# A nanobody on the helices of a DUF3820 protein

A glutamate projects from one helix of the target, a DUF3820 family protein from Bacteroidota, placing a negative charge beside a run of hydrophobic side chains. The binder is a nanobody whose three loops, CDR1 to CDR3, spread across this surface. All structures and binding changes here come from computation on predicted interfaces, not from measurement.

Target sequence: MDFDPREQLLKLAHAKMPFGKYEGRFLVDLPEYYVIWLKNNRLPQGLLGRQILEVYELKLNGMESILRELRSRYRKP

Starting nanobody: QVQLVETGGGLVQAGGSLRLSCVASGGNIIAYAAGWFRQAPGKERDFVAGIRFSRSNIYYQDSVKGRFTISRDNAKNTVYLQMNSLKPEDTAVYYCKAFLIGLGPGVRLADVWGRGTLVTVSS

Co-folded model of the target and the binder:
């Protein structure tokens, strides 16, 4: 995967959970307990797994509102 | 205004090690992602290693895998490049590049480059 942080961040801001209990919910809006559970027990492979790790770190640092603002300001790449 | 400052460059013998640091300062900012690039004389600037906000999302150029390690310390707004088993081919000016989120009225996105630090690897 190419290292393109701008595209990757904007994709993350618009990304939705493709399956499971919270299917269709924006990743940033997943409950923290669910993100922790996925990270520790069932981290998806590929892009989604990397995005979940990013969401975990963003929540840990209190950056959720920043991602929501980016989603509203910038179109999905 | 944000500045990136690289440190840790210098002269080292082949087989040696160096640790580069890149510190982001100035303004109300978050370093979402950062990377190291290098430019040898007469060549284009090449990607070396990158790290996203998650410290597990790391990327390396093939020629440095297993020898170089990128890491970050979010509390210090610092990104590191540990360079081991250095070769003369690693001689270059190493640049830090960061993708920043500016926290002011309205969120802003920016790419910023450091000034570079010279790494010379002698035989």
């Amino acid at each position: 995967m190419d290292f393109d942080p701008r595209e990757q961040l904007l994709k993350l801001a618009h990304a939705k959970m493709p399956f499971g209990k919270y299917e269709g919910r924006f990743l940033v809006d997943l409950p923290e307990y669910y993100v922790i559970w996925l990270k520790n027990n069932r981290l998806p492979q590929g892009l989604l797994g990397r995005q979940i790790l990013e969401v975990y770190e963003l929540k840990l640092n209190g950056m959720e509102s920043i991602l929501r603002e980016l989603r509203s300001r910038y179109r999905k790449p | 205004q944000v500045q990136l400052v690289e440190t840790g460059g210098g002269l080292v013998q082949a087989g040696g090690s160096l640790r580069l640091s890149c510190v982001a300062s100035g303004g109300n900012i978050i370093a979402y992602a950062a990377g190291w690039f290098r430019q040898a004389p007469g060549k284009e600037r090449d990607f070396v290693a990158g790290i996203r906000f998650s410290r597990s999302n790391i990327y390396y150029q093939d020629s440095v895998k297993g020898r170089f390690t990128i890491s970050r310390d979010n509390a210090k707004n610092t990104v590191y490049l540990q360079m081991n088993s250095l070769k003369p081919e690693d001689t270059a000016v190493y640049y830090c590049k960061a993708f920043l989120i500016g926290l002011g009225p309205g969120v802003r996105l920016a790419d910023v480059w450091g000034r570079g630090t010279l790494v010379t690897v002698s035989s």

Residues are numbered sequentially along each chain, without an antibody scheme. The glutamate is target Glu54, which initially takes hydrogen bonds from binder Tyr32 and Asn57 and forms a salt bridge with binder Arg52. CDR3 covers target Pro5, Arg6 and Leu9 and the stretch from Ile66 to Tyr74. Each design modifies the best one so far, called the working design.

## CDR3 and the hydrophobic surface

In this binder, Phe99→Leu is predicted to boost binding greatly. The leucine, in CDR3, meets the same target residues as the ring did: Pro5, Arg6 and Leu9. Binder Leu109 gains packing on target Leu10 and a backbone hydrogen bond to Tyr74, although binder Ile101 leaves target Leu9 and binder Arg108 nears the like charge of target Arg73. The smaller side chain may let the loop settle better. This becomes the working design.

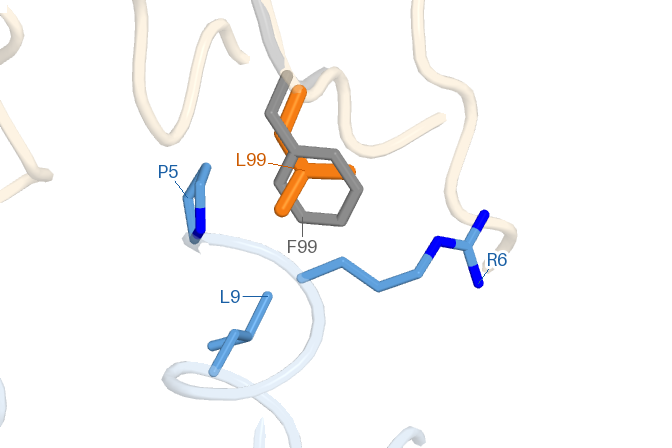
Phe99→Leu beside target Pro5, Arg6 and Leu9, with the old side chain gray, the new one orange and target residues blue. Only one of the repeated predictions is pictured each time, with dashes for its possible hydrogen bonds; the text follows the consensus of the predictions, so the two can differ.

The bottom line on Ile30→Leu + Ile101→Val + Val107→Ala is poorer predicted binding. In CDR1, residue 30 loses target Met63. In CDR3, Val101 still reaches target Ile66, but Ala107 gives up its contacts with target Glu69. No single swap can be blamed, and the working design stands.

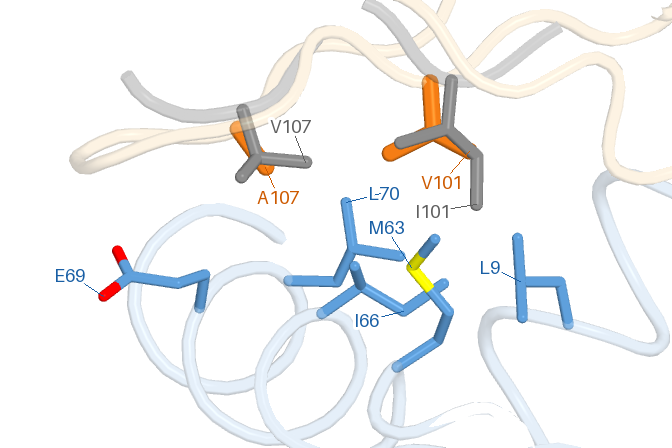
Val107→Ala and Ile101→Val near target Ile66, Glu69 and Leu70.

With Val107→Ala alone, computed binding comes out about equal to that of the working design. Alanine loses the packing on target Glu69 but keeps Leu70 and the backbone hydrogen bonds to Glu69 and Arg73. Valine's two extra carbons seem to add little, though valine is retained.

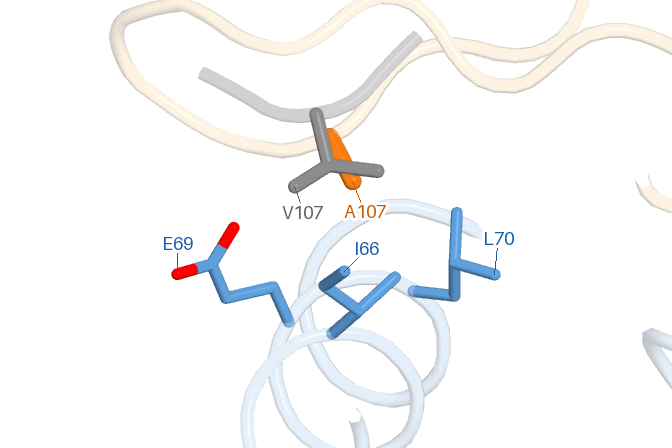
Val107→Ala beside target Ile66, Glu69 and Leu70.

## Charge pairs and the N-terminal edge

I'd call Ser54→Thr + Gly106→Arg + Asp111→Arg a heavy loser for predicted binding. Binder residue 111 forfeits its salt bridge to target Arg6, and the nanobody adopts a different pose, with its Thr54 against target Leu58. Two added positive charges plausibly suit a surface bearing Arg6 and Arg73 poorly. None of the swaps is kept.

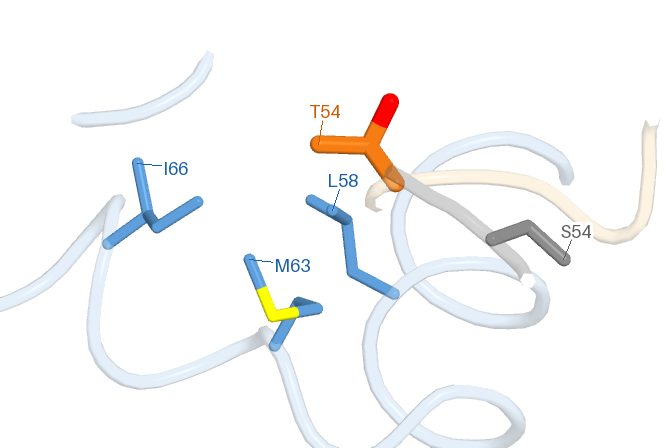
Ser54→Thr near target Leu58, Met63 and Ile66, with the old binder laid onto the new pose.

In this binder, Arg52→Lys + Arg108→Gly + Ala110→Trp reduces modelled binding and is set aside. Lysine preserves the salt bridge to target Glu54 but not arginine's packing, and neighbouring binder Phe53 loses contacts with target Glu54, Glu57 and Leu58. Gly108 removes a like-charge pairing, while Trp110, for all its bulk, only grazes target Arg6.

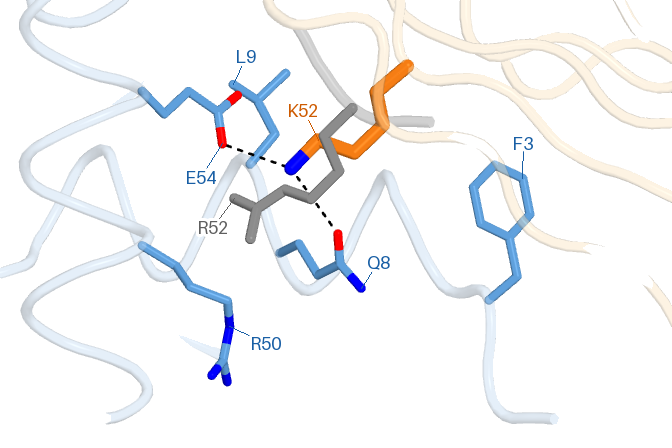
Arg52→Lys near target Gln8, Arg50 and Glu54.

For Gly35→Ile + Tyr59→Leu + Arg108→Met + Leu109→Met, the verdict is poorer predicted binding. Binder Ile35 gains target Pro5, but Leu59 reaches only target Phe3, where tyrosine also covered Met1. Binder Met109 keeps leucine's packing partners without the backbone hydrogen bond to target Tyr74, and binder Phe47 comes off target Phe3. The scattered losses appear to outweigh the gains, and the swaps are dropped.

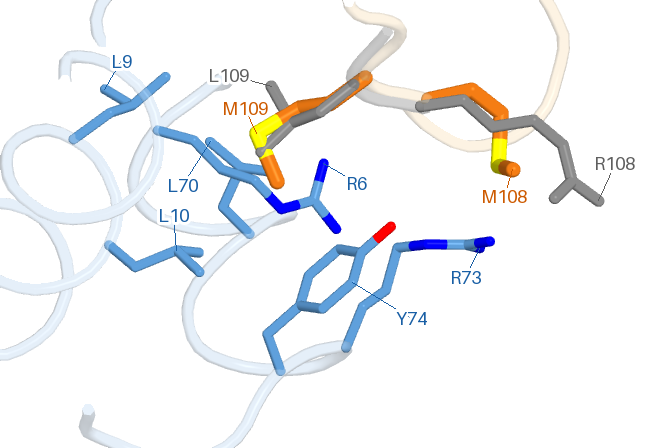
Leu109→Met and Arg108→Met near target Arg6, Leu10, Leu70, Arg73 and Tyr74.

## From target Ile66 to the Glu54 helix

With Ile101→Tyr, predicted binding comes out far weaker than for the working design. Tyrosine still rests on target Ile66, but CDR2 loses contacts with target Leu53 and Glu54. The large ring probably fits only by shifting the binder, so a swap in one loop is felt in another. Isoleucine stays.

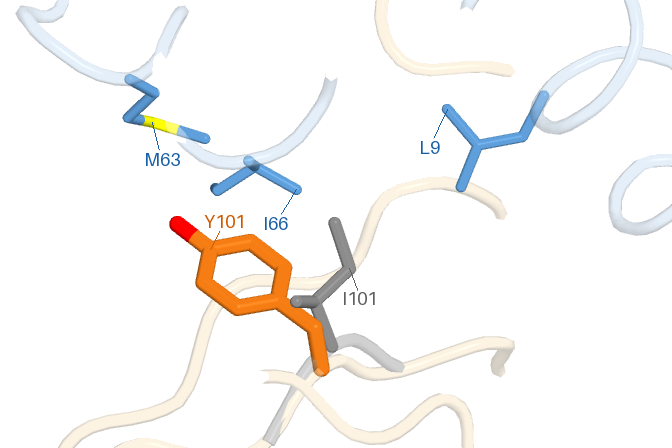
Ile101→Tyr beside target Leu9, Met63 and Ile66.

Phe53→Ala + Ser54→Leu + Arg108→Thr + Leu109→Ile counts as a loser for modelled binding. Binder Phe53 in CDR2 spans target Glu57, Leu58, Asn61 and Met63, whereas alanine holds none of them. Binder Leu54 finds target Glu57 but loses serine's contacts, and Ile109 reproduces those of leucine. The damage therefore seems to lie in CDR2, and the design is discarded.

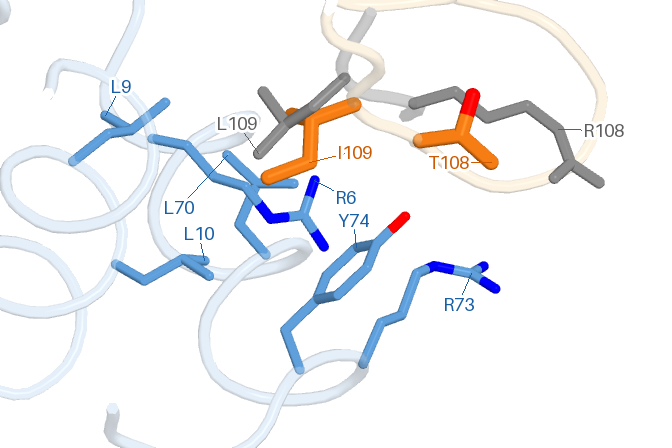
Leu109→Ile and Arg108→Thr near target Arg6, Leu10, Leu70, Arg73 and Tyr74.

In this binder, Ile30→Leu + Phe53→Ala + Tyr59→Val is expected to reduce binding sharply. Leu30 keeps target Met63, but Ala53 only brushes target Glu57, and Val59 scarcely reaches target Met1 and Phe3. Binder Ser54 also loses its backbone hydrogen bond to target Glu54. Removing two aromatic rings likely leaves CDR2 with too little packing, and the working design is unchanged.

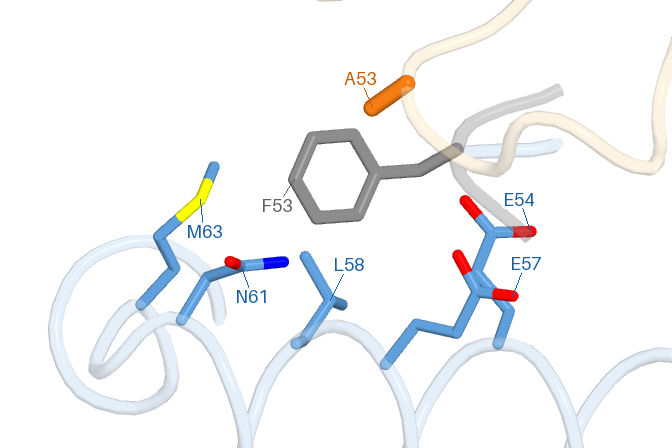
Phe53→Ala facing target Glu54, Glu57, Leu58, Asn61 and Met63.

The bottom line on Phe53→Leu + Arg55→Gly + Ser56→Phe is weaker computed binding. The new leucine keeps target Glu57 and Leu58 but falls short of Asn61 and Met63. Binder Phe56 gains target Leu53, yet CDR2 loses hydrogen bonds to target Glu54 and Arg50. Glycine may also loosen the loop. These swaps go no further.

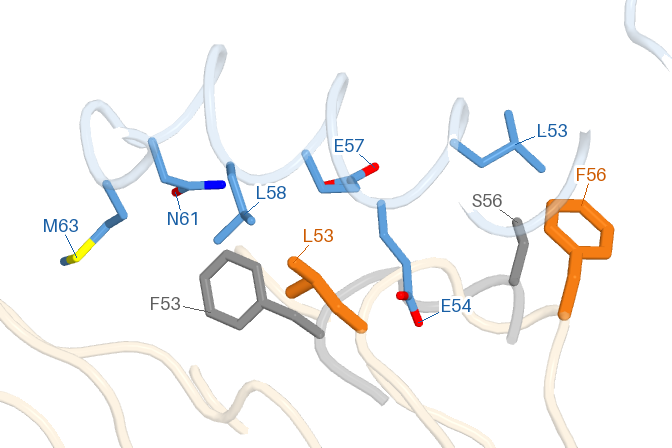
Phe53→Leu and Ser56→Phe along target Leu53, Glu54, Glu57 and Leu58.

With Gly35→Asn + Arg52→Lys + Phe53→Asp + Arg55→Gln, predicted binding comes out far weaker, and the design is rejected. No reliable pose emerges, so contacts cannot explain the result. One possibility is that adding an acid and removing a positive charge makes CDR2 a poor partner for target Glu54 and Glu57.

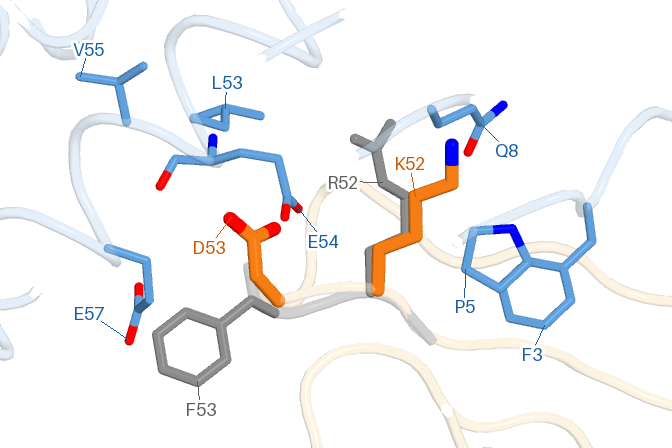
Phe53→Asp and Arg52→Lys near target Gln8, Glu54 and Glu57, with the variant laid onto the earlier design's pose.

I'd call Ser54→Leu + Arg55→Ile + Arg108→Thr a winner for predicted binding. Binder Arg55 only skimmed target Glu57, whereas isoleucine lies against target Arg50, Leu53 and Glu54. Binder Leu54 covers target Glu54, Glu57 and Leu58 as binder Phe53 withdraws. Charged side chains have hydrocarbon stems, which may be why this helix accepts aliphatic partners.

Thr108 also ends the like-charge approach to target Arg73. Since Leu54 and Thr108 appeared in an earlier losing design, their company evidently matters. All three swaps enter the working design.

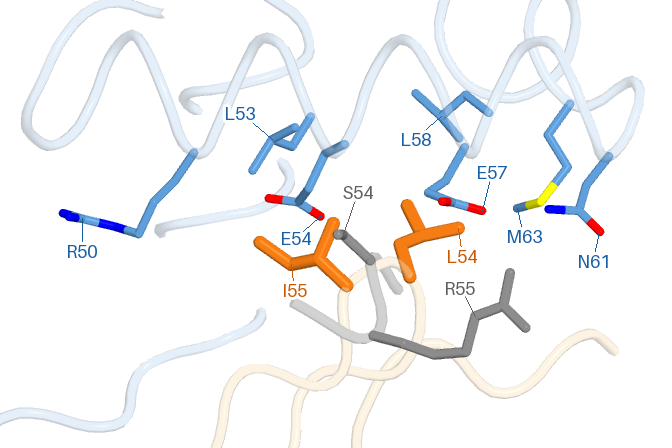
Ser54→Leu and Arg55→Ile along target Arg50, Leu53, Glu54, Glu57 and Leu58.

## Polar contacts at target Glu54 and Arg6

In this binder, Arg52→Asp + Phe53→Ala + Asn57→Glu + Ile58→Thr lowers predicted binding. Binder residues 53 and 58 make no lasting contact before or after. The new glutamate forms a salt bridge with target Arg50, but Asp52 surrenders arginine's contacts with target Pro5, Gln8 and Glu54. An acid near target Glu54 may cost more than the new bridge returns. The swaps are not adopted.

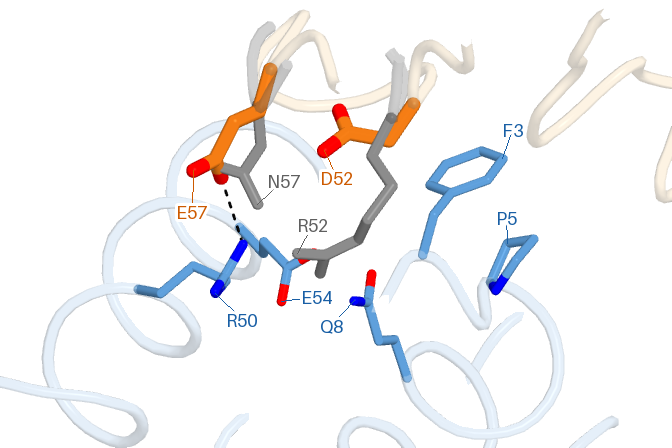
Arg52→Asp and Asn57→Glu near target Gln8, Arg50 and Glu54.

For Gly35→Thr + Tyr59→Met + Leu109→Ala + Asp111→Glu, the upshot is poorer modelled binding. Binder Leu109 nestles among target Arg6, Leu9, Leu10, Leu70 and Tyr74, a pocket that alanine all but vacates. Binder Glu111, though still acidic, loses the salt bridge to target Arg6 and approaches target Asp4. Either change could explain the decline, and the working design stands.

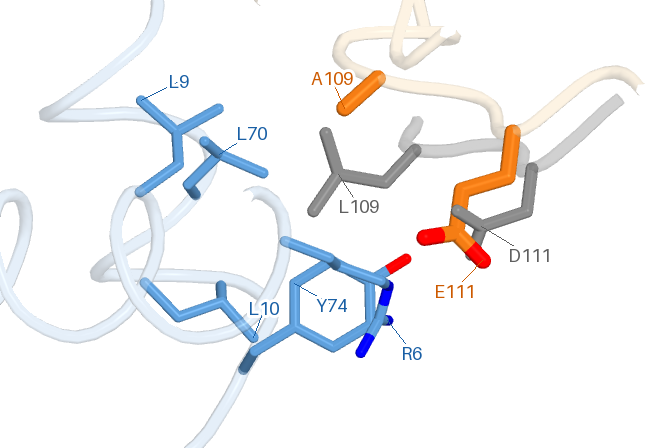
Leu109→Ala and Asp111→Glu near target Arg6, Leu9, Leu10, Leu70 and Tyr74.

With Tyr32→Phe + Leu54→Glu + Thr108→Lys, computed binding falls far below that of the working design. Without its hydroxyl, binder residue 32 cannot hydrogen-bond to target Glu54 through its side chain, and it also leaves target Pro5. The new glutamate retains only target Leu58, plausibly repelled by the acids that leucine covered. Lys108 hardly meets the target. All three are dropped.

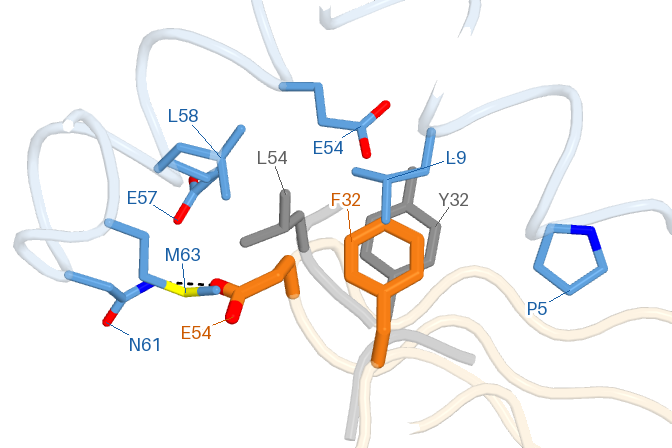
Leu54→Glu and Tyr32→Phe near target Pro5, Leu9, Glu54, Glu57 and Leu58.

## Around target Phe3 and Met63

Gly50→Arg + Ile101→Asn + Gly106→His rates as a heavy loser for predicted binding. The arginine hydrogen-bonds to the backbone of target Asp2 and Phe3, and the histidine leans on target Arg73. However, polar Asn101 abandons target Leu9 and Ile66, and binder Ile30, Leu54 and Ile55 each lose packing. New contacts at the edge seem a poor exchange for the hydrophobic fit, and the design is set aside.

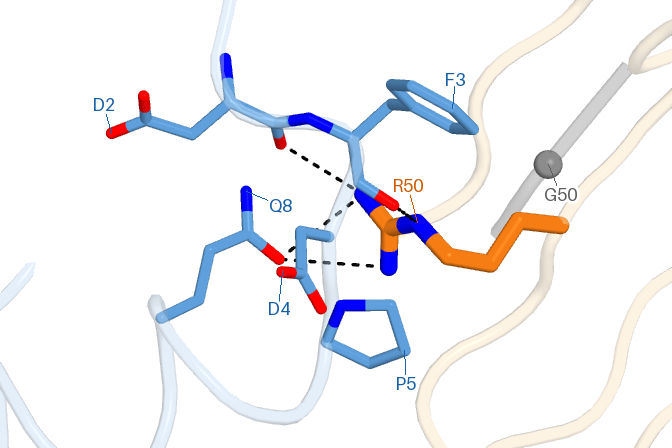
Gly50→Arg beside target Asp2, Phe3 and Pro5.

In this binder, Ile29→Phe + Ile30→Leu + Arg52→Asn + Ile101→Val is predicted to boost binding. The direct contacts do not explain why: Phe29 has no steady partner, Leu30 keeps target Met63, Val101 keeps only target Ile66, and Asn52 loses the salt bridge to target Glu54. The benefit may come from repacking, as binder Tyr32 gains packing on target Glu54, binder Leu99 regains target Leu9, and binder Leu103 moves from target Ile66 to Met63. All four swaps join the working design.

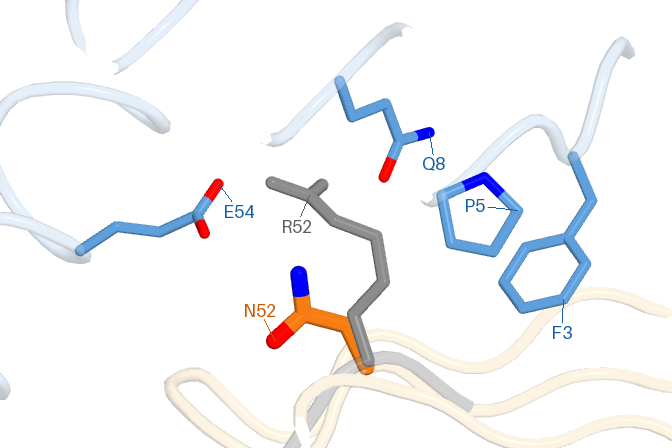
Arg52→Asn near target Phe3, Pro5, Gln8 and Glu54.

The bottom line on Leu103→Pro is poorer predicted binding. This CDR3 leucine rests on target Met63, while proline makes no stable contact. Its short ring probably lacks the reach and may also constrain the loop, so leucine stays.

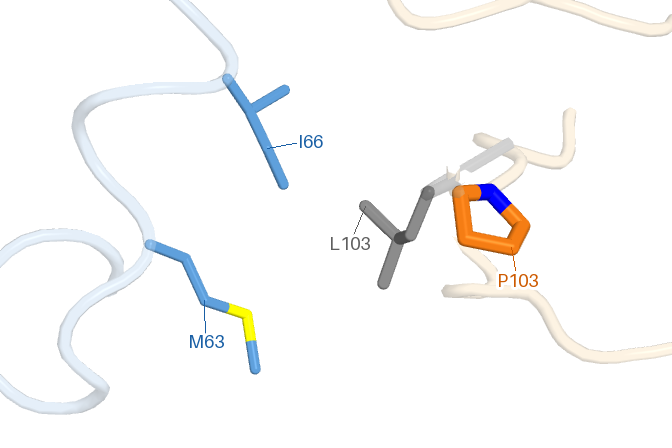
Leu103→Pro near target Met63 and Ile66.

## The interface as a whole

The best design overall carries Ile29→Phe + Ile30→Leu + Arg52→Asn + Ser54→Leu + Arg55→Ile + Phe99→Leu + Ile101→Val + Arg108→Thr. It is predicted to bind far better than the starting nanobody, with a confidently modelled interface.

Final sequence: QVQLVETGGGLVQAGGSLRLSCVASGGNFLAYAAGWFRQAPGKERDFVAGINFLISNIYYQDSVKGRFTISRDNAKNTVYLQMNSLKPEDTAVYYCKALLVGLGPGVTLADVWGRGTLVTVSS

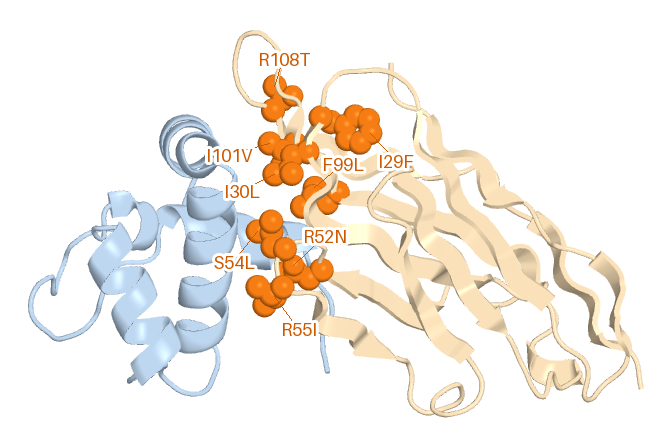
The whole final complex, with the target pale blue, the binder pale orange and side chains that differ from the start as orange spheres.

The predictions favor aliphatic side chains of moderate size in CDR3. Single swaps give the firmest evidence: leucine over phenylalanine at binder position 99, isoleucine over tyrosine at 101, and leucine over proline at 103. Valine also serves at 101, and position 107 accepts valine or alanine.

Combined swaps suggest the rest. The predictions favor binder Leu109 in the pocket by target Leu10 and Leu70, and binder Leu54 and Ile55 along the target's Glu54 helix. They also favor keeping binder Tyr59 on target Phe3, the hydroxyl of binder Tyr32 on target Glu54, and binder Asp111 paired with target Arg6. The salt bridge from binder position 52 can be spared, at least with neutral asparagine and its accompanying swaps.

The features to avoid, each seen only alongside other swaps, are acids at binder positions 52 to 54, added arginines at 50, 106 or 111, asparagine at 101, and side chains too short to maintain the packing at 59 and 109.